Biochemist: What are we starting from?

Structural biologist: A nanobody against a HEPN domain-containing protein from Desulfobacterales. Every structure and binding outcome here is computed, not measured.

Biochemist: Here is the target: MPAKDKHLDIIDRNYKTLIHLSNPEPSDYTEWCIIIIYYMAFHYIQAYLDVNINEHPSSHAVLQNKIKNITQLKPLYGKYRQLEDDSRKARYEGQGFTIYSIRSDNLKNFQEIQNMIFTLLNIQDRQKYDLYKLFPLKRHS

And the starting nanobody: EVQLVESGGGVVQPGGSLRLSCVASRISVSDNVMAWYRQTPGNQRDWLATITDRGITVYADSVKGRFTVSRDNAKNTVYLQMNSLRPEDTALYYCRDNTNRYWGQGTLVTVSS

The two are predicted to dock like this:
């Protein structure tokens, strides 16, 4: 199986894990949700590298360097770095995230990465994940 | 407001089957993340299964292989097909629109000999 397809399968499995964590409320597991959102983005970048340069970096640091130095990925560098930094904070610093900050920052950055990768790999929009539907804000009562 | 109406509960013998229905109004079930939960007296509601806007399904380990969530977009209805029912499946079953945080009223399932 092509490595791109393996990465897309991993993203799908991570999405299903995110569904697990969101029931009944994602607010109980915000740190883990942050970590999973980051890994979904990581694997999108890996899918691009497989298809376009036949590379399969095994470390986060090598992958960051590739994003920074590949012209078509460079616009994503800041977005990816923010996701990775929040994932590190979630794992090691015990930082509390809110549903609001996840929607305004992490989901926004993820969506932009997903959109770019789908364009670059010519993947159909119906295959995009709408993560906002897993992280609802309360509406006015 | 979103309204969710569950039906199809009843009394069934162990090993039996039931299909629960959840009819939605004021939302489209195909645009939302819809889920099934159950509750026994004195306990929290337990998540069972989810069907997403993309039609992706996920199951709690306790019901995987026995329960199937599905939907009929034309009827704006989500289903829970429950097979190989056990006495411990006795509970009040709820449909939920997780995207908008709305609960149905529940439908009672009793599994007893």
């Amino acid at each position: 199986m092509p490595a791109k397809d393996k990465h897309l399968d991993i993203i799908d499995r991570n999405y299903k894990t995110l569904i697990h964590l969101s029931n009944p409320e994602p607010s109980d597991y915000t740190e883990w949700c942050i970590i999973i959102i980051y890994y979904m983005a990581f694997h999108y970048i890996q899918a691009y590298l497989d298809v376009n340069i036949n590379e399969h970096p095994s470390s986060h640091a090598v992958l960051q360097n590739k994003i920074k130095n590949i012209t078509q990925l460079k616009p994503l560098y800041g977005k990816y770095r923010q996701l990775e930094d929040d994932s590190r904070k979630a794992r090691y610093e015990g930082q509390g995230f809110t549903i609001y900050s996840i929607r305004s920052d992490n989901l926004k950055n993820f969506q932009e990465i997903q959109n770019m990768i789908f364009t670059l790999l010519n993947i159909q929009d119906r295959q995009k994940y709408d993560l906002y539907k897993l992280f609802p804000l309360k509406r006015h009562s | 407001e979103v309204q969710l109406v569950e039906s199809g509960g009843g009394v069934v013998q162990p090993g039996g089957s039931l299909r629960l229905s959840c009819v939605a109004s004021r939302i489209s079930v195909s645009d939302n993340v819809m889920a099934w939960y159950r509750q026994t007296p004195g306990n929290q509601r337990d998540w069972l299964a989810t069907i997403t806007d993309r039609g992706i399904t996920v199951y709690a380990d306790s019901v995987k292989g026995r329960f199937t969530v599905s939907r009929d977009n034309a009827k704006n209805t989500v289903y829970l097909q429950m097979n190989s029912l056990r006495p411990e499946d006795t509970a009040l079953y709820y449909c939920r629109d997780n995207t908008n945080r709305y609960w149905g009223q529940g439908t009672l399932v009793t599994v007893s000999s």

How does it sit?

Structural biologist: Numbering sequentially along each chain, the binder's CDR2 and nearby framework cover the target from helical Tyr15 to Pro24. Binder Asp31, Val33 and Asp53 gather around target Lys133, while CDR3 reaches target Glu25 and Pro136.

Biochemist: What do V33P and R54L do?

Structural biologist: They bring a large predicted loss, with no reliable binding pose. In CDR1, Val33 lay against target Lys133 and Leu134. In CDR2, Arg54 hydrogen-bonded to the backbone of target Arg126 and Gln127. Proline could distort the loop, and leucine's side chain cannot hydrogen-bond, so either may be responsible.

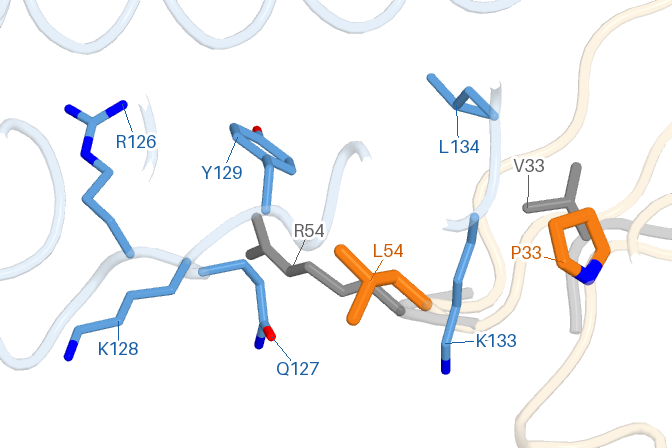
V33P and R54L near target Arg126 to Tyr129, Lys133 and Leu134, with old side chains gray, new ones orange and target residues blue. In every panel, a dashed line is a polar contact in that particular model; the text follows the consensus of the predictions, so the two can differ.

Biochemist: And R101A in CDR3?

Structural biologist: Predicted affinity increases sharply, making this the best design so far. Arg101 had a salt bridge to target Glu25, a hydrogen bond to Pro136's backbone and contact with Lys138. Alanine only rests against Pro136, while binder Thr99 gains contact with target Lys133. Perhaps the shorter side chain lets the loop settle closer.

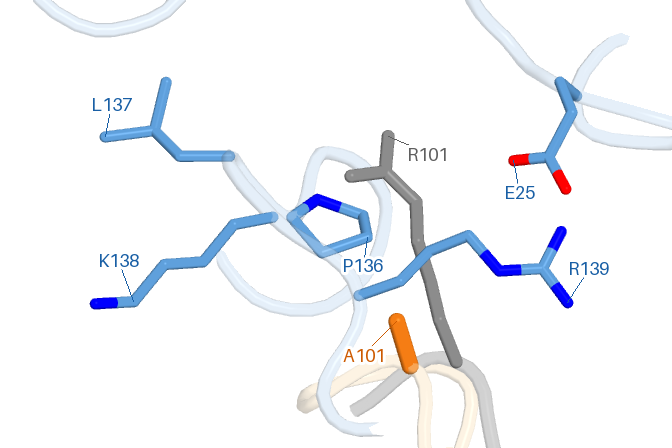
R101A beside target Glu25 and Pro136 to Arg139.

Biochemist: What about T52L with Y59R, both in CDR2?

Structural biologist: The pair is predicted to be very damaging, and the pose becomes uncertain. Thr52 sat against target Tyr15, where leucine may be too bulky. Tyr59 only grazed target His20, but its change could also contribute.

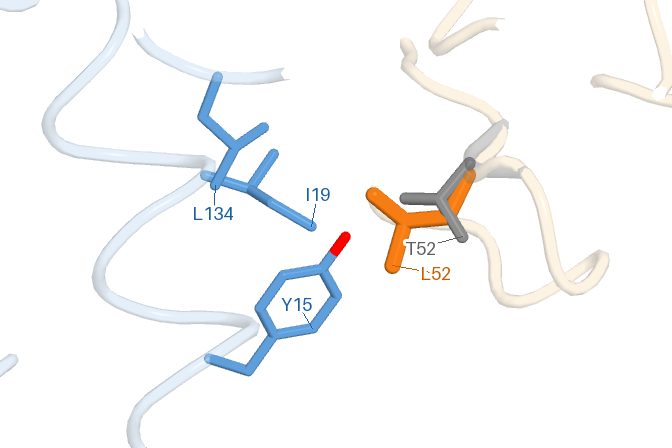
T52L laid onto the earlier pose, near target Tyr15, Ile19 and Leu134.

Biochemist: D31G with T52Y?

Structural biologist: Predicted affinity decreases steeply, and no dependable pose emerges. Asp31 bonded to target Lys133 through its backbone, which glycine retains but may loosen. Tyrosine at binder position 52 could also crowd target Tyr15.

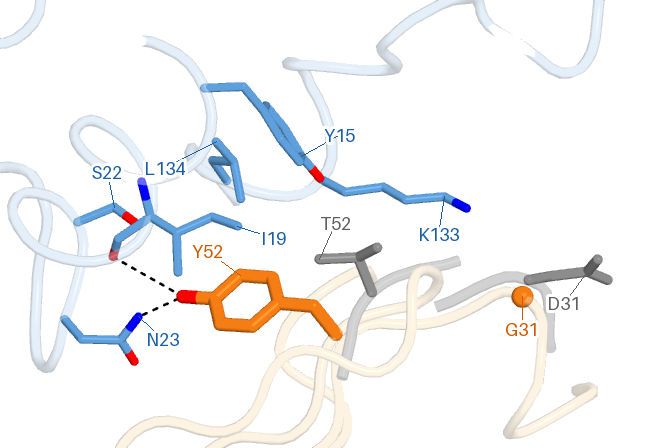
D31G and T52Y near target Tyr15, Ile19 and Lys133.

Biochemist: How do V58Y and N100A fare?

Structural biologist: They give a large predicted loss, without a convincing pose. Val58 in CDR2 nestled among target Lys16, Ile19 and His20, whereas Asn100 in CDR3 hardly reached the target. I suspect the aromatic ring doesn't fit, though neither change appears alone.

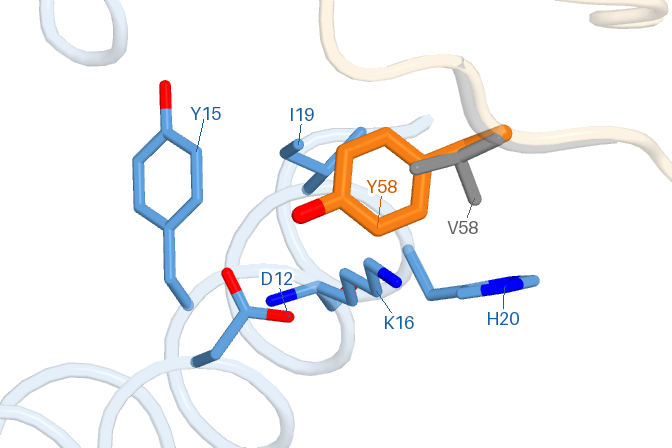
V58Y laid onto the earlier pose, near target Lys16, Ile19 and His20.

Biochemist: And T52S with N98S?

Structural biologist: These are predicted to be advantageous, and both carry forward. Ser52 keeps the contact with target Tyr15, and Ser98 in CDR3, like the asparagine, only brushes target Asn23, Lys133 and Pro136. Framework Tyr37 regains a contact with target Pro24 that disappeared with R101A. Smaller side chains may ease the fit, but neither can claim the credit alone.

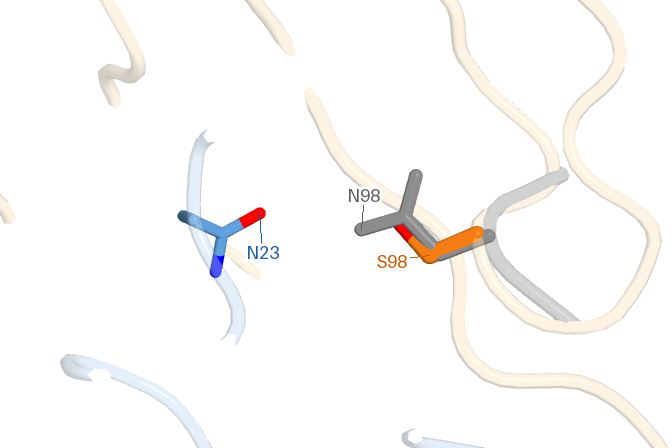
N98S beside target Asn23.

Biochemist: What does T99S do?

Structural biologist: It is predicted to be tolerated, with no clear gain, so Thr99 stays. Serine keeps both the packing against target Lys133 and the hydrogen bond to its backbone, suggesting the methyl group is dispensable. Binder Asp53 loses its salt bridge to that lysine, at no evident net cost.

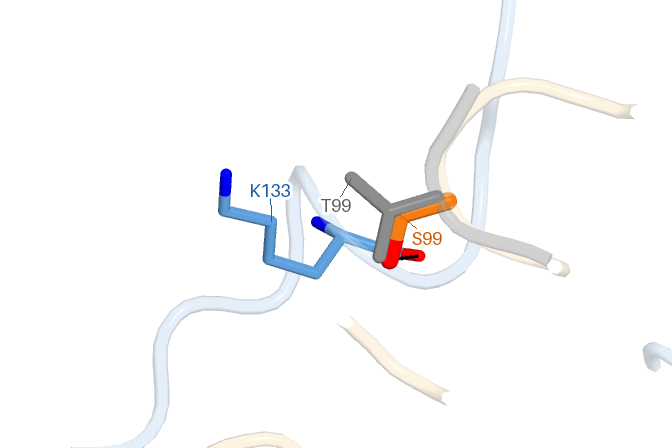
T99S beside target Lys133.

Biochemist: And A101G?

Structural biologist: Predicted affinity decreases, so alanine remains. Its methyl touched target Pro136, while glycine makes no lasting contact and may loosen CDR3. Binder Thr50 gains a hydrogen bond to target Asn23, apparently too little to compensate.

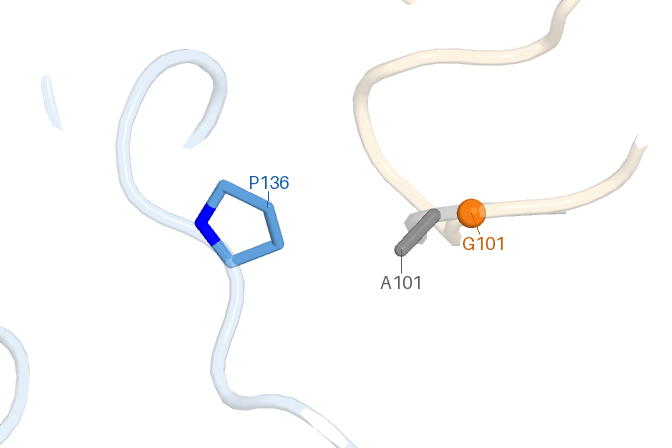
A101G beside target Pro136.

Biochemist: What about D53K with A101P?

Structural biologist: Together they are predicted to be severely damaging, leaving no trustworthy pose. Asp53 in CDR2 paired with target Lys133, so lysine would replace attraction with repulsion. Proline could instead bend CDR3 away from target Pro136.

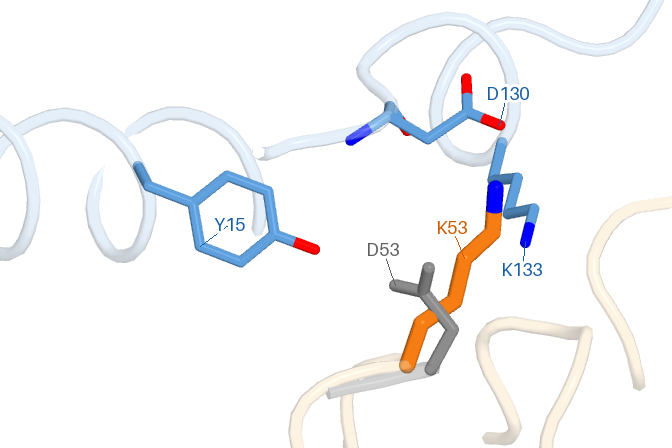
D53K laid onto the earlier pose, near target Tyr15, Asp130 and Lys133.

Biochemist: Y59Q with T99E?

Structural biologist: The result is a large predicted loss. Glu99 gives up threonine's hydrogen bond and packing with target Lys133, merely skimming Pro136 and Arg139. Gln59 loses a faint contact with target His20. The binder's Asp53 salt bridge and Ala101 contact also disappear. Glutamate may be too long here, though Y59Q could share the blame.

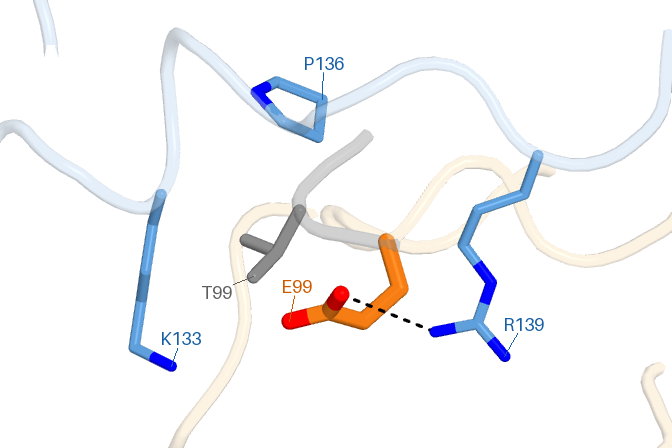
T99E near target Lys133, Pro136 and Arg139.

Biochemist: And S52H with Y102R?

Structural biologist: Predicted affinity decreases greatly, and the binder has no settled pose. Histidine may crowd target Tyr15 where serine fitted. In CDR3, Tyr102 lightly touched target Arg139, which another arginine could repel.

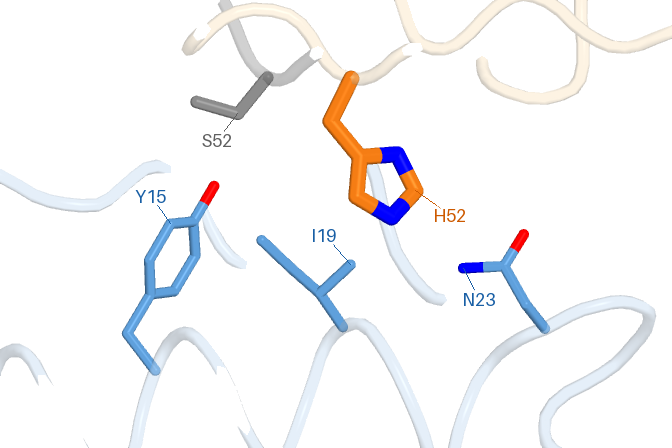
S52H near target Tyr15, Ile19 and Asn23.

Biochemist: How about T99W with N100L?

Structural biologist: This design carries a heavy predicted loss and lacks a credible pose. Tryptophan probably cannot reproduce Thr99's close hydrogen bond to the backbone of target Lys133. Asn100 only grazed target Pro136, and leucine's share is unclear.

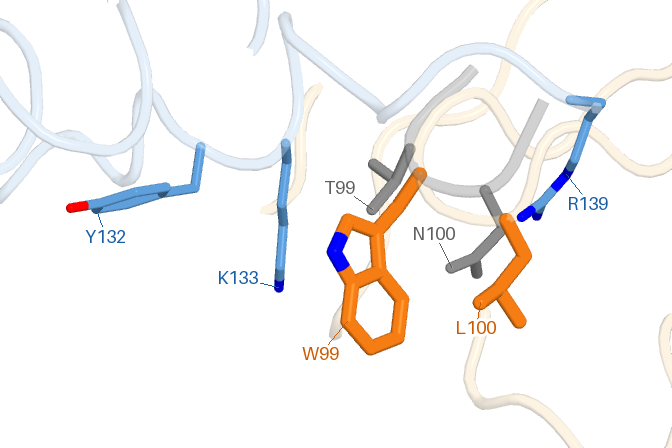
T99W and N100L near target Tyr132, Lys133 and Arg139.

Biochemist: What do R54N and S98H do?

Structural biologist: They yield a predicted gain and become part of the best design so far. Where serine hardly touched, His98 lies against target Ser22, Leu134 and Pro136 and hydrogen-bonds to Leu134's backbone. Asn54 gives up arginine's bonds to target Tyr129 and the Arg126 and Gln127 backbone, bonding instead to Gln127 and the Lys128 backbone. Binder Thr50 bonds to target Asn23, while Ala101 leaves Pro136. Histidine plausibly fills spare room, but either change could drive the gain.

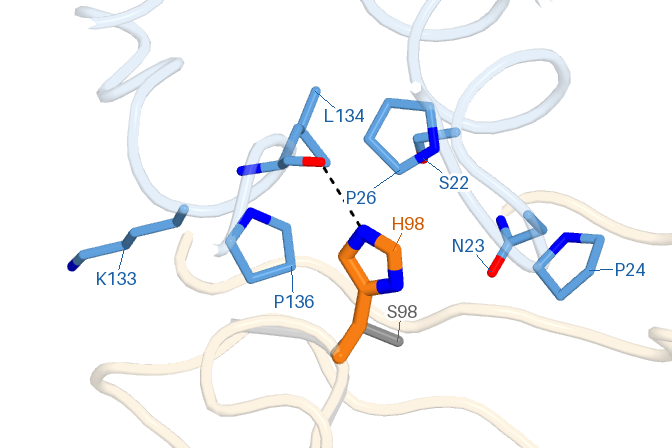
S98H among target Ser22, Asn23, Leu134 and Pro136.

Biochemist: And N54Q with I56Y?

Structural biologist: They are predicted to be strongly damaging. Gln54 loses the hydrogen bond to target Gln127 but keeps the one to Lys128's backbone. Tyr56 in CDR2 retains isoleucine's contacts with target Tyr15, Lys16 and Tyr129, and adds a bond to Tyr129. These contacts don't explain so large a loss.

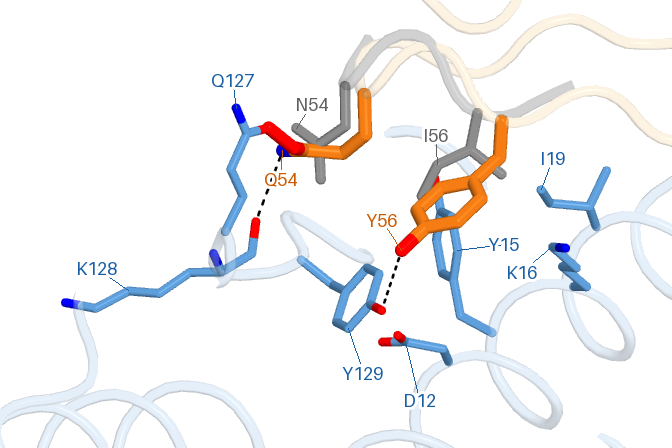
N54Q and I56Y near target Tyr15, Lys16 and Gln127 to Tyr129.

Biochemist: What about N100G?

Structural biologist: Predicted affinity is essentially unchanged, so Asn100 stays. Both residues only brush target Arg139, suggesting this side chain contributes little.

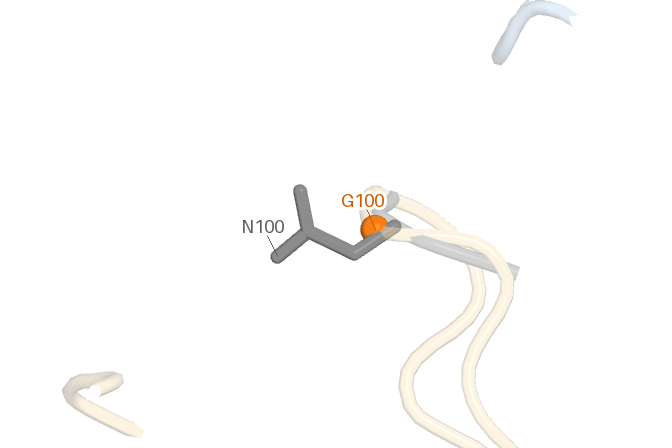
N100G, with no target residue close enough to be drawn.

Biochemist: Which design comes out best overall?

Structural biologist: The one carrying T52S, R54N, N98H and R101A relative to the start, with a large predicted gain and a confidently modelled interface.

Its sequence is: EVQLVESGGGVVQPGGSLRLSCVASRISVSDNVMAWYRQTPGNQRDWLATISDNGITVYADSVKGRFTVSRDNAKNTVYLQMNSLRPEDTALYYCRDHTNAYWGQGTLVTVSS

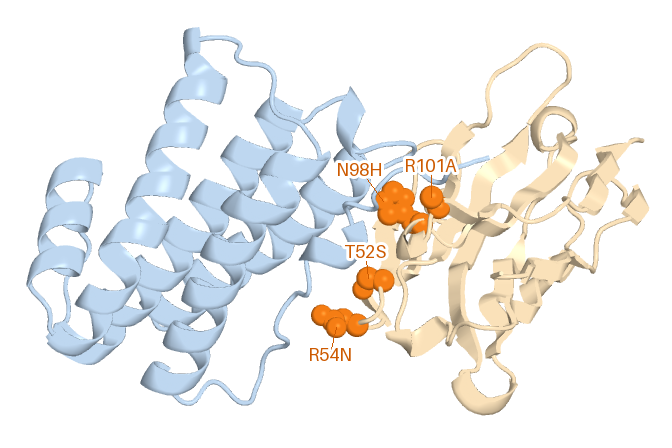
The final complex, with the target pale blue, the binder pale orange and the side chains that differ from the start as orange spheres.

Biochemist: So what does this target want from a binder?

Structural biologist: The predictions favor compact hydrophobic residues, binder Ile56 and Val58, on the helix bearing target Tyr15, with a small residue at 52. Binder Tyr37, Trp47 and Thr50 hold the area around target Asn23, and Arg96 pairs with Glu25. Around target Lys133, the favored arrangement keeps binder Asp31, Val33 and Asp53, with threonine or serine at 99. The best design also has His98 against target Leu134 and Asn54 bonding to the Gln127 loop. Alanine at binder position 101 is favored over arginine or glycine, while 100 accepts glycine.

The predictions caution against bulk at binder positions 52, 56, 58 and 99, proline at 33 or 101, and positive charge facing target Lys133 or Arg139. Those warnings come from paired changes, so each remains an inference.